Side-chain changes in an antibody Fv modelled against a Bacteroidota transcriptional regulator

The binder, an antibody Fv, covers a largely helical surface and an adjoining loop on a transcriptional regulator from Bacteroidota, where charged and polar side chains surround a few hydrophobic ones. All structures and binding effects are predictions from computer-built interfaces, and none is measured.

Target sequence, possibly a single domain: MKLVIVTAVEEFQKDVLKLFKNSNIQNFSSSDIDGHKNSAPVLMASSWFPGEKFGNESRLFFSFTNDENIDVLFLQIKEFNNQLETNNPIKAVVVPIEKFI

Starting design: VH: EVQLQESGPSLVKPSQTLSLTCSVTGDSDSFYFWSWIRKFPGNKLEYMGYINSNGKTRYHPSLKSRISITRDTSKNQYYLQLNSVTTEDTATYYCARSSLEYWGQGTSVTVSS VL: DIVLTQSPATLSVTPGDSVSLSCRASQSIDKYLHWYQQKSHESPRLLIKYAKYLQSGIPSRFSGSGSGTDFTLSINSVETEDFGMYFCQQTDSAPYTFGGGTKLEIK

This is the structural model for those sequences.
Amino acid sequence: MKLVIVTAVEEFQKDVLKLFKNSNIQNFSSSDIDGHKNSAPVLMASSWFPGEKFGNESRLFFSFTNDENIDVLFLQIKEFNNQLETNNPIKAVVVPIEKFI
Amino acid sequence: EVQLQESGPSLVKPSQTLSLTCSVTGDSDSFYFWSWIRKFPGNKLEYMGYINSNGKTRYHPSLKSRISITRDTSKNQYYLQLNSVTTEDTATYYCARSSLEYWGQGTSVTVSS
Amino acid sequence: DIVLTQSPATLSVTPGDSVSLSCRASQSIDKYLHWYQQKSHESPRLLIKYAKYLQSGIPSRFSGSGSGTDFTLSINSVETEDFGMYFCQQTDSAPYTFGGGTKLEIK
Repeated sequence: MKLVIVTAVEEFQKDVLKLFKNSNIQNFSSSDIDGHKNSAPVLMASSWFPGEKFGNESRLFFSFTNDENIDVLFLQIKEFNNQLETNNPIKAVVVPIEKFI
Repeated sequence: EVQLQESGPSLVKPSQTLSLTCSVTGDSDSFYFWSWIRKFPGNKLEYMGYINSNGKTRYHPSLKSRISITRDTSKNQYYLQLNSVTTEDTATYYCARSSLEYWGQGTSVTVSS
Repeated sequence: DIVLTQSPATLSVTPGDSVSLSCRASQSIDKYLHWYQQKSHESPRLLIKYAKYLQSGIPSRFSGSGSGTDFTLSINSVETEDFGMYFCQQTDSAPYTFGGGTKLEIK
């Protein structure tokens, strides 16, 4: 079991929900966040927190799930980002769990 | 439920422009891509191109000089134009959503004089 | 462009047989390979996404495997409704491409 974290601009909220459903991720939590970029323009495409320099409406999603669901999710996110060609791609990271209660 | 319906002429003369319409009903989220695919006699499929939610297009290189995909978001319609057709453009034409999970019924187009 | 080569072109079988259909890519497409079925006078039907993920409503006798360049669609105990055309498609790189198809027909 691992922790997956997904961040996206608010306009992609419904898309993330579909990506989770299609990945068999049925249980997750989400929160509103503000994305901040304090970087030179050349770094915009690599930002982990999508948004404008002074904040942007974004959401964070996270779930404790298995490797199979995460593999499908990452395949879908990569495909989504490539086909949409957005300046605010969906970002995801997987974190191993050292301890939990 | 999403439904796609192709419409347009079933017969087009060589050198003319083929124009087809894809009408979409049901839930059409703003981030889906809309694709055109054709099936030639002999069961060969060709992915012709798509239009994304930002209105940008990608076309198969062999069609790039002749193809145009456009949209009218107020009518939820997507259009295919293929210029200077020949008999080799005779095919069944499909519109489809994004991951090709939803396809229209297809419309058969014959190019003949 | 990425070429997908499907083999065999035609596969003649008796209902109840188990079969495997091959799709080979000219370069690695990771797992971005999808399988479709098309019966006569119907639109293509998505069977499997990302090489191995069976779509909702598709019978469990269908399965997929592979990654990189070599992919297989398997049908365990073919039924009469399974006869028709089978296509693979890649979405790793534009332009997206289809294989030439395998016709599954009754022997």

Numbering is sequential along each chain. At the start, VH meets the target's Asp15, Lys18, Phe80 and Gln83 through CDR-H1, and its Leu84 and Glu85 through CDR-H2. VL lies along the helix running from target Glu68 to Gln83. Each step is compared with the working design, the best found up to that point.

Step 1. The predicted effect of VH N54T/K56Q on binding is favorable. In CDR-H2, Asn54 and Lys56 only graze the target loop, whereas Thr54 packs against target Leu84, and Gln56 rests on Glu85 and hydrogen-bonds to its backbone. This closer fit probably outweighs the hydrogen bonds lost from VH Asn52 to the Leu84 backbone and from VL Tyr96 to Gln83. Both changes enter the working design.

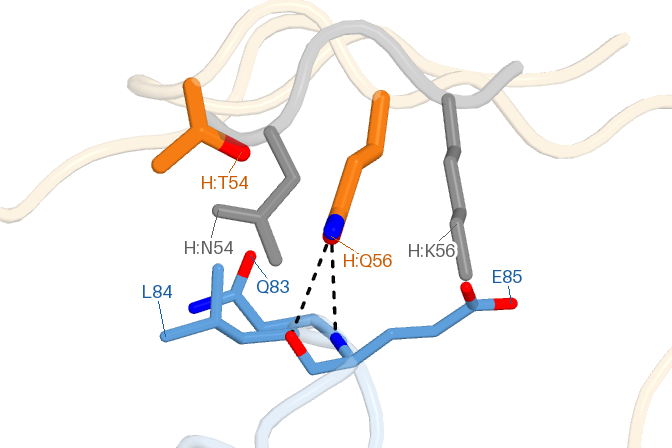
VH N54T/K56Q beside target Gln83, Leu84 and Glu85, with old side chains in gray, new ones in orange and target residues in blue. Each close-up shows one of several predicted models, with close polar atoms joined by dashes; the text counts only contacts that most of the models share.

Step 2. VH Y32F/Y50F/R58K renders the binder less potent in the prediction. Phe32 in CDR-H1 packs on target Lys18, which Tyr32 only brushes. In CDR-H2, however, Phe50 keeps the packing on target Gln83 but lacks the hydroxyl that bonds to its backbone, and Lys58 loses the arginine's bond to the Asn82 backbone. These polar losses may explain the decline, and the changes are dropped.

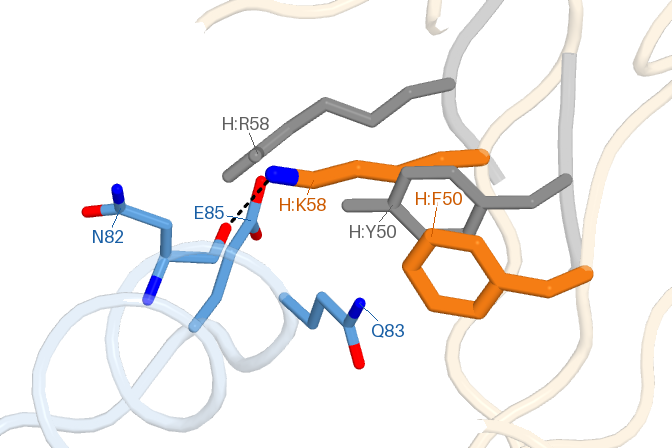
VH Y50F/R58K with target Asn82, Gln83 and Glu85.

Step 3. With VH F31Y and VL K31L/Y32T in place, the binder is predicted to fall far short of the working design. VH Phe31 packs on target Asp15, Lys18, Leu19 and Phe80, while Tyr31 reaches only Lys14 and Asp15. In CDR-L1, Leu31 settles on target Leu75, but Thr32 holds no stable contact, giving up the tyrosine's packing on Leu75 and Lys78 and its bond to the Leu75 backbone. Either aromatic replacement could be responsible, and nothing is kept.

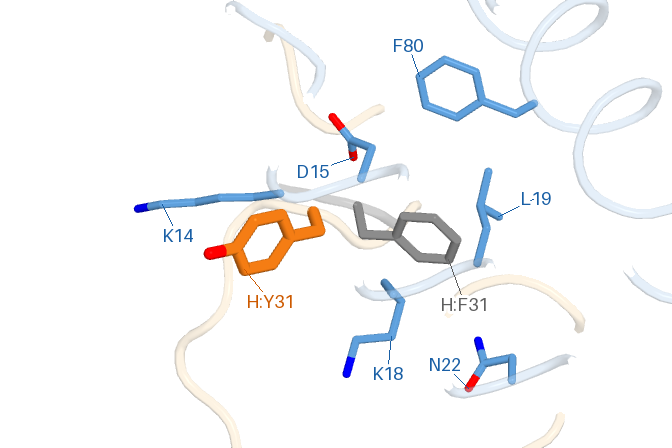
VH F31Y with target Lys14, Asp15, Lys18, Leu19, Asn22 and Phe80.

Step 4. The VH F33N/VL K49E variant looks like a much worse binder in the model and is set aside. It has no reliable bound structure, so explanations rest on the earlier contacts. Asn33 removes the CDR-H1 ring that lies on target Gln83, and framework Glu49 would put a negative charge near target Glu79.

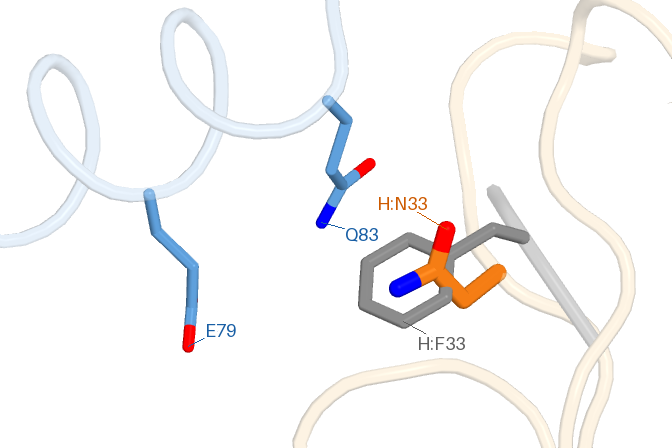
VH F33N with target Glu79 and Gln83.

Step 5. VH D27M/F31Y with VL Y32S gives a large loss of predicted affinity and is discarded. VH Asp27, in CDR-H1, has only a glancing contact with target Lys18, and the other changes again disturb the rings that cover target Phe80 and Leu75. Serine is probably too short to replace VL Tyr32, although the variant cannot be placed with confidence.

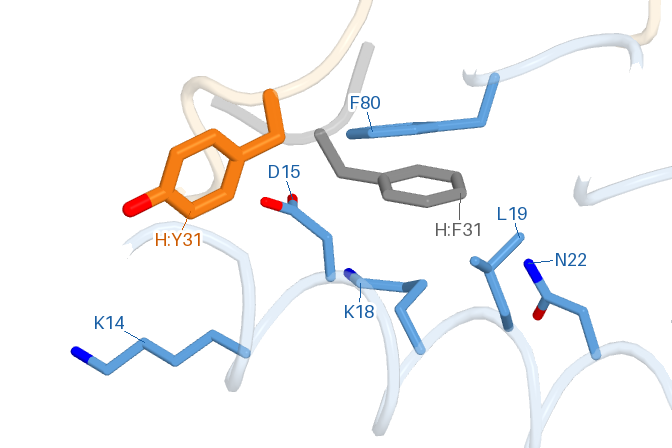
VH F31Y, overlaid on the earlier design's pose, with target Lys14, Asp15, Lys18, Leu19, Asn22 and Phe80.

Step 6. The computed effect of VH D27H/F33L is strongly detrimental, and the working design stands. His27 removes a negative charge near target Lys18, while Leu33 stays hydrophobic but offers Gln83 no flat aromatic face. The binding mode is too uncertain to show which matters.

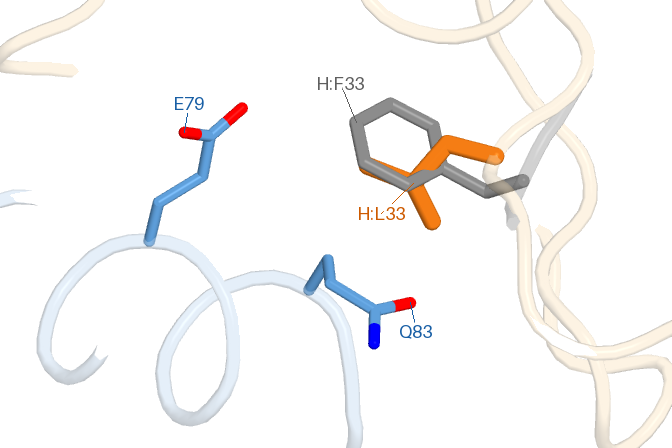
VH F33L, overlaid on the earlier design's pose, with target Glu79 and Gln83.

Step 7. VL Y32R/Y50Q is predicted to render the binder far less potent and is not retained. Both tyrosines pack on target Leu75, and Tyr50 in CDR-L2 also lies on Gln76 and hydrogen-bonds to Glu79. No dependable complex emerges, but flexible polar side chains would plausibly cover the leucine poorly, and Arg32 could repel target Lys78.

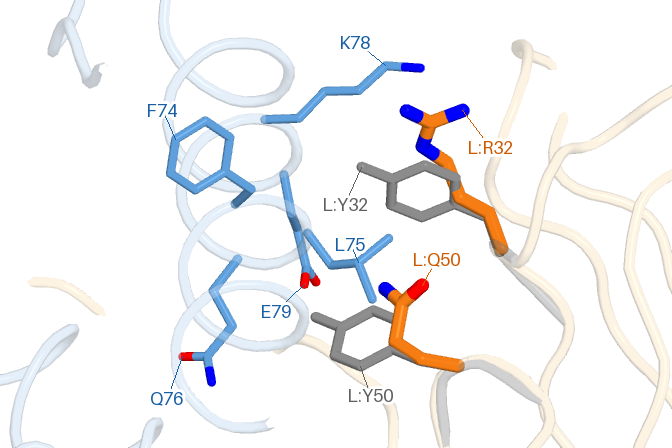
VL Y32R/Y50Q, overlaid on the earlier design's pose, with target Phe74, Leu75, Gln76, Lys78 and Glu79.

Step 8. With VH D27E/F33L in place, the modelled binder greatly underperforms the working design, which is kept. The orientation is again unresolved. Glu27 preserves the charge near target Lys18, so suspicion falls on the ring lost from beside Gln83, though the longer acid may also fit badly.

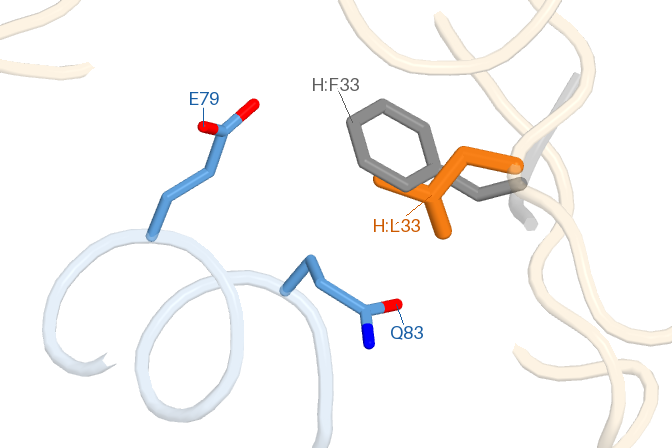
VH F33L, superposed on the earlier design's pose, with target Glu79 and Gln83.

Step 9. The VH F31L/F33L variant is expected to be a much worse binder and is rejected. It removes the CDR-H1 rings that meet target Phe80 and Gln83, and no trustworthy placement results. Asp27 is untouched here, suggesting that hydrophobicity alone cannot replace this aromatic pair.

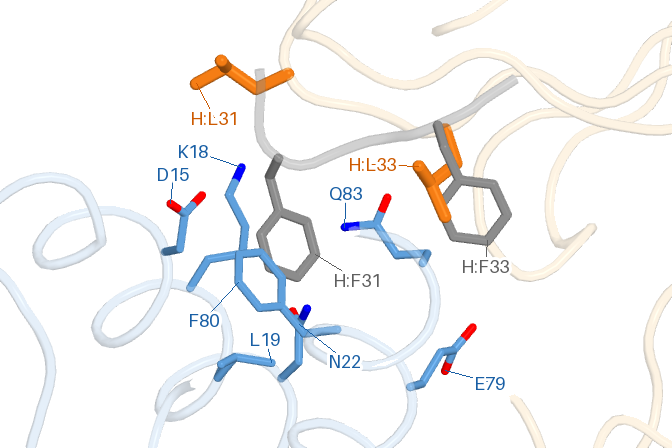
VH F31L/F33L, overlaid on the earlier design's pose, with target Asp15, Lys18, Leu19, Asn22, Glu79, Phe80 and Gln83.

Step 10. VH D27R/F31M brings a steep drop in predicted affinity and goes no further. Arg27 would set a positive charge near target Lys18, and Met31 trades the rigid ring on Leu19 and Phe80 for a flexible chain. The new contacts cannot be established.

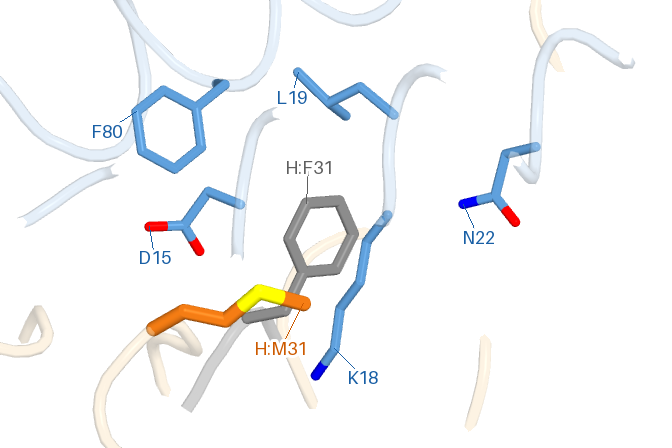
VH F31M with target Asp15, Lys18, Leu19, Asn22 and Phe80.

Step 11. The predicted effect of VH F31Y/Y50E is severely detrimental, leaving the working design unchanged. Tyr31 adds a hydroxyl at a partly hydrophobic site, and Glu50 removes the tyrosine that packs and hydrogen-bonds at target Gln83. Without a credible bound structure, both remain only possible causes.

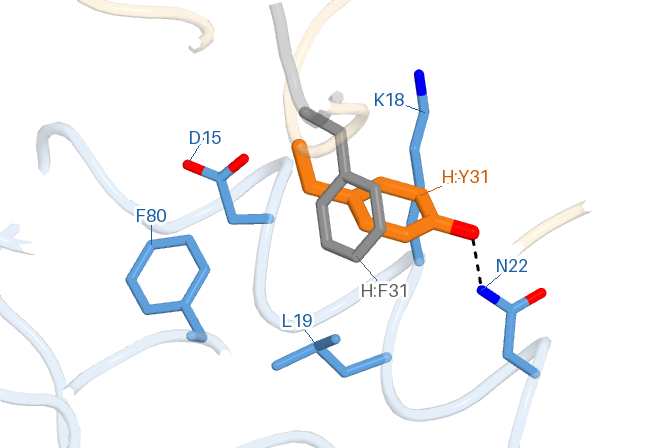
VH F31Y with target Asp15, Lys18, Leu19, Asn22 and Phe80.

Step 12. VH D29W/R58K renders the binder much less potent by computation and is dropped. Bulky, neutral Trp29 in CDR-H1 cannot form the aspartate's salt bridge to target Lys18, and Lys58 replaces the arginine that bonds to the Asn82 backbone. Where the variant would sit is unclear.

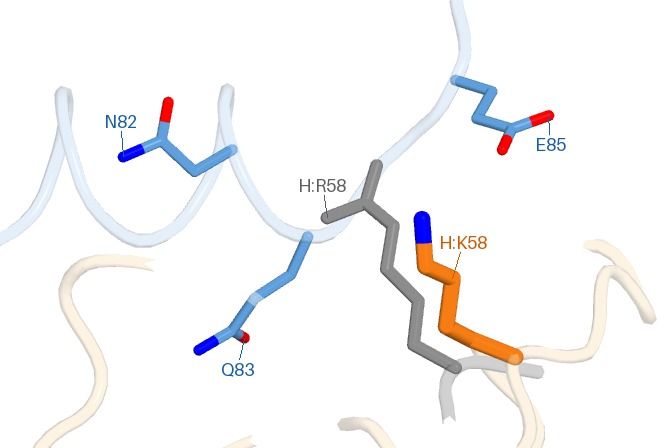
VH R58K with target Asn82, Gln83 and Glu85.

Step 13. With VH D27N/S99A in place, the binder is predicted to trail the working design by a wide margin, and neither change is adopted. Asn27 neutralizes the acid near target Lys18, and Ala99 in CDR-H3 lacks the hydroxyl that bonds to target Glu79. The complex is poorly defined, and these modest contacts do not readily explain so large an effect.

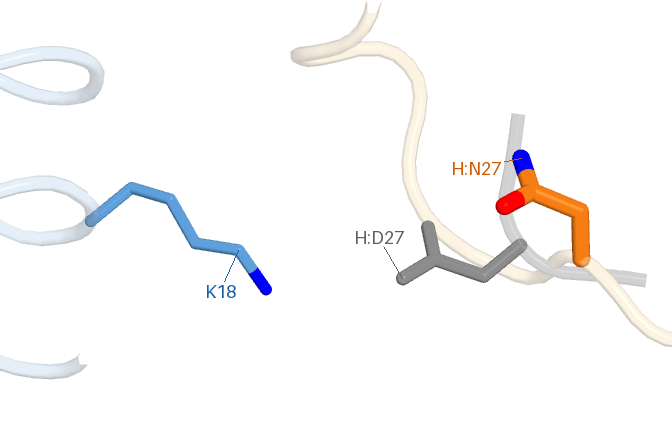
VH D27N with target Lys18.

Step 14. The VH Y32G/VL T91S variant looks like a better binder in the prediction. Gly32 only skims target Asp15 and Lys18, but the tyrosine it replaces makes little contact either. In CDR-L3, Ser91 hydrogen-bonds to target Glu79, a bond Thr91 no longer holds in the working design. VL Tyr32 also gains packing on Glu79.

Meanwhile, VH Asp29 loses its salt bridge, VH Phe31 leaves target Leu19 and packs on Lys14, and VH Arg97 comes near the like-charged Lys18. Better engagement of Glu79 may offset these costs. Both changes are carried forward.

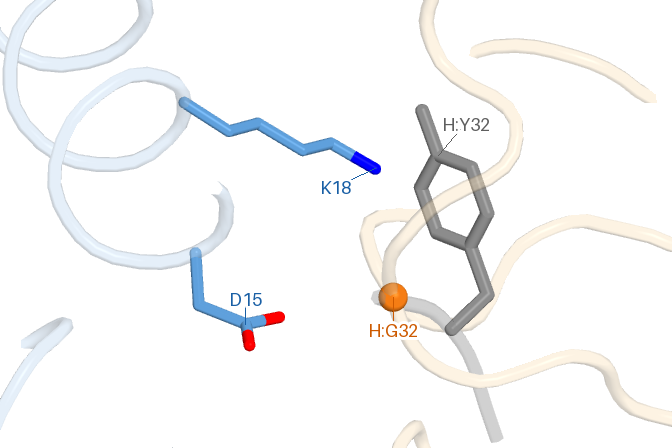
VH Y32G with target Asp15 and Lys18.

Step 15. VH F31H/N52H with VL K31L yields a gain in predicted affinity. VH His31 keeps the packing on target Lys14 and adds a hydrogen bond to Lys18 involving the backbone. VH His52 exchanges the asparagine's bond to the Gln83 backbone for packing on Phe12 and Leu84 and a bond to Asp15, so its polar ring appears well suited to this mixed patch.

VL Leu31 packs on target Leu75, which the lysine only grazes. It does the same in step 3, suggesting that the loss there comes from the other changes. VH Thr54, Gln56 and Arg58 also gain packing on target Glu11, Leu84 and Gln83, respectively. All three changes are kept, although their contributions cannot be separated.

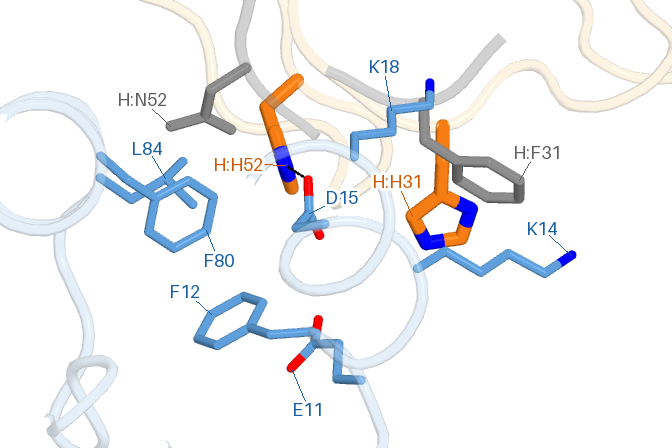
VH F31H/N52H with target Glu11, Phe12, Lys14, Asp15, Lys18, Phe80 and Leu84.

Step 16. The computed effect of VL Y32I/Y53K is detrimental. Ile32 still packs on target Lys78 and Glu79 but loses both the packing and the backbone bond at Leu75. In CDR-L2, Lys53 retains the tyrosine's contact with target Val72 but not with Glu68, despite their opposite charges. A new salt bridge from VL Asp30 to target Lys78 apparently does not compensate, and the changes are dropped.

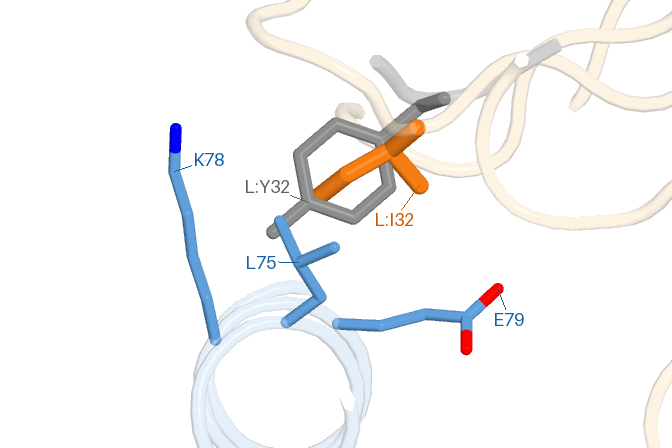
VL Y32I with target Leu75, Lys78 and Glu79.

The best design overall comes from step 15 and carries VH F31H/Y32G/N52H/N54T/K56Q and VL K31L/T91S. It is predicted to bind far better than the starting design, with a confidently modelled interface.

Final design: VH: EVQLQESGPSLVKPSQTLSLTCSVTGDSDSHGFWSWIRKFPGNKLEYMGYIHSTGQTRYHPSLKSRISITRDTSKNQYYLQLNSVTTEDTATYYCARSSLEYWGQGTSVTVSS VL: DIVLTQSPATLSVTPGDSVSLSCRASQSIDLYLHWYQQKSHESPRLLIKYAKYLQSGIPSRFSGSGSGTDFTLSINSVETEDFGMYFCQQSDSAPYTFGGGTKLEIK

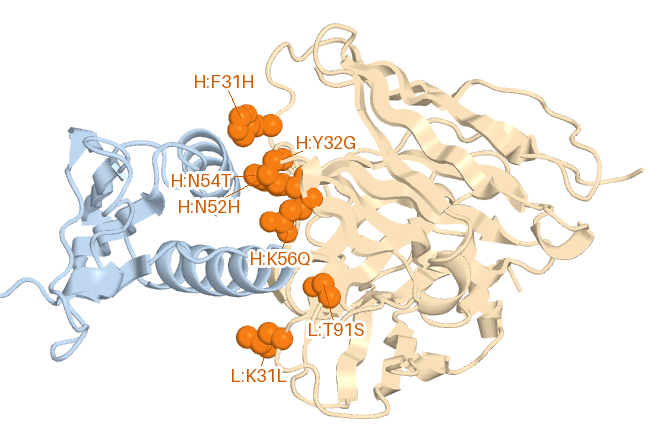
The whole final complex, with the target in pale blue, the binder in pale orange and side chains that differ from the start as orange spheres.

On this target, the predictions favor aromatic and hydrophobic cover for the helix around Leu75, supplied by VL Leu31, Tyr32, Tyr50 and Tyr53, with hydroxyls at VL Tyr50 and Ser91 to bond to Glu79. The target's Phe80 to Glu85 stretch suits rings at VH Phe33 and Tyr50, together with side chains that bond to its backbone, namely VH Tyr50, Gln56 and Arg58. The patch from target Glu11 to Lys18 accommodates histidines at VH 31 and 52 and threonine at VH 54, while VH 32 needs no large side chain.

The predictions argue against replacing VH Phe33, Tyr50 or Arg58, or VL Tyr32 or Tyr50, and against tyrosine, leucine or methionine at VH 31. Every variant altering VH Asp27 also fares poorly despite its marginal contact. Because no change is tested alone, these preferences are inferences from combinations.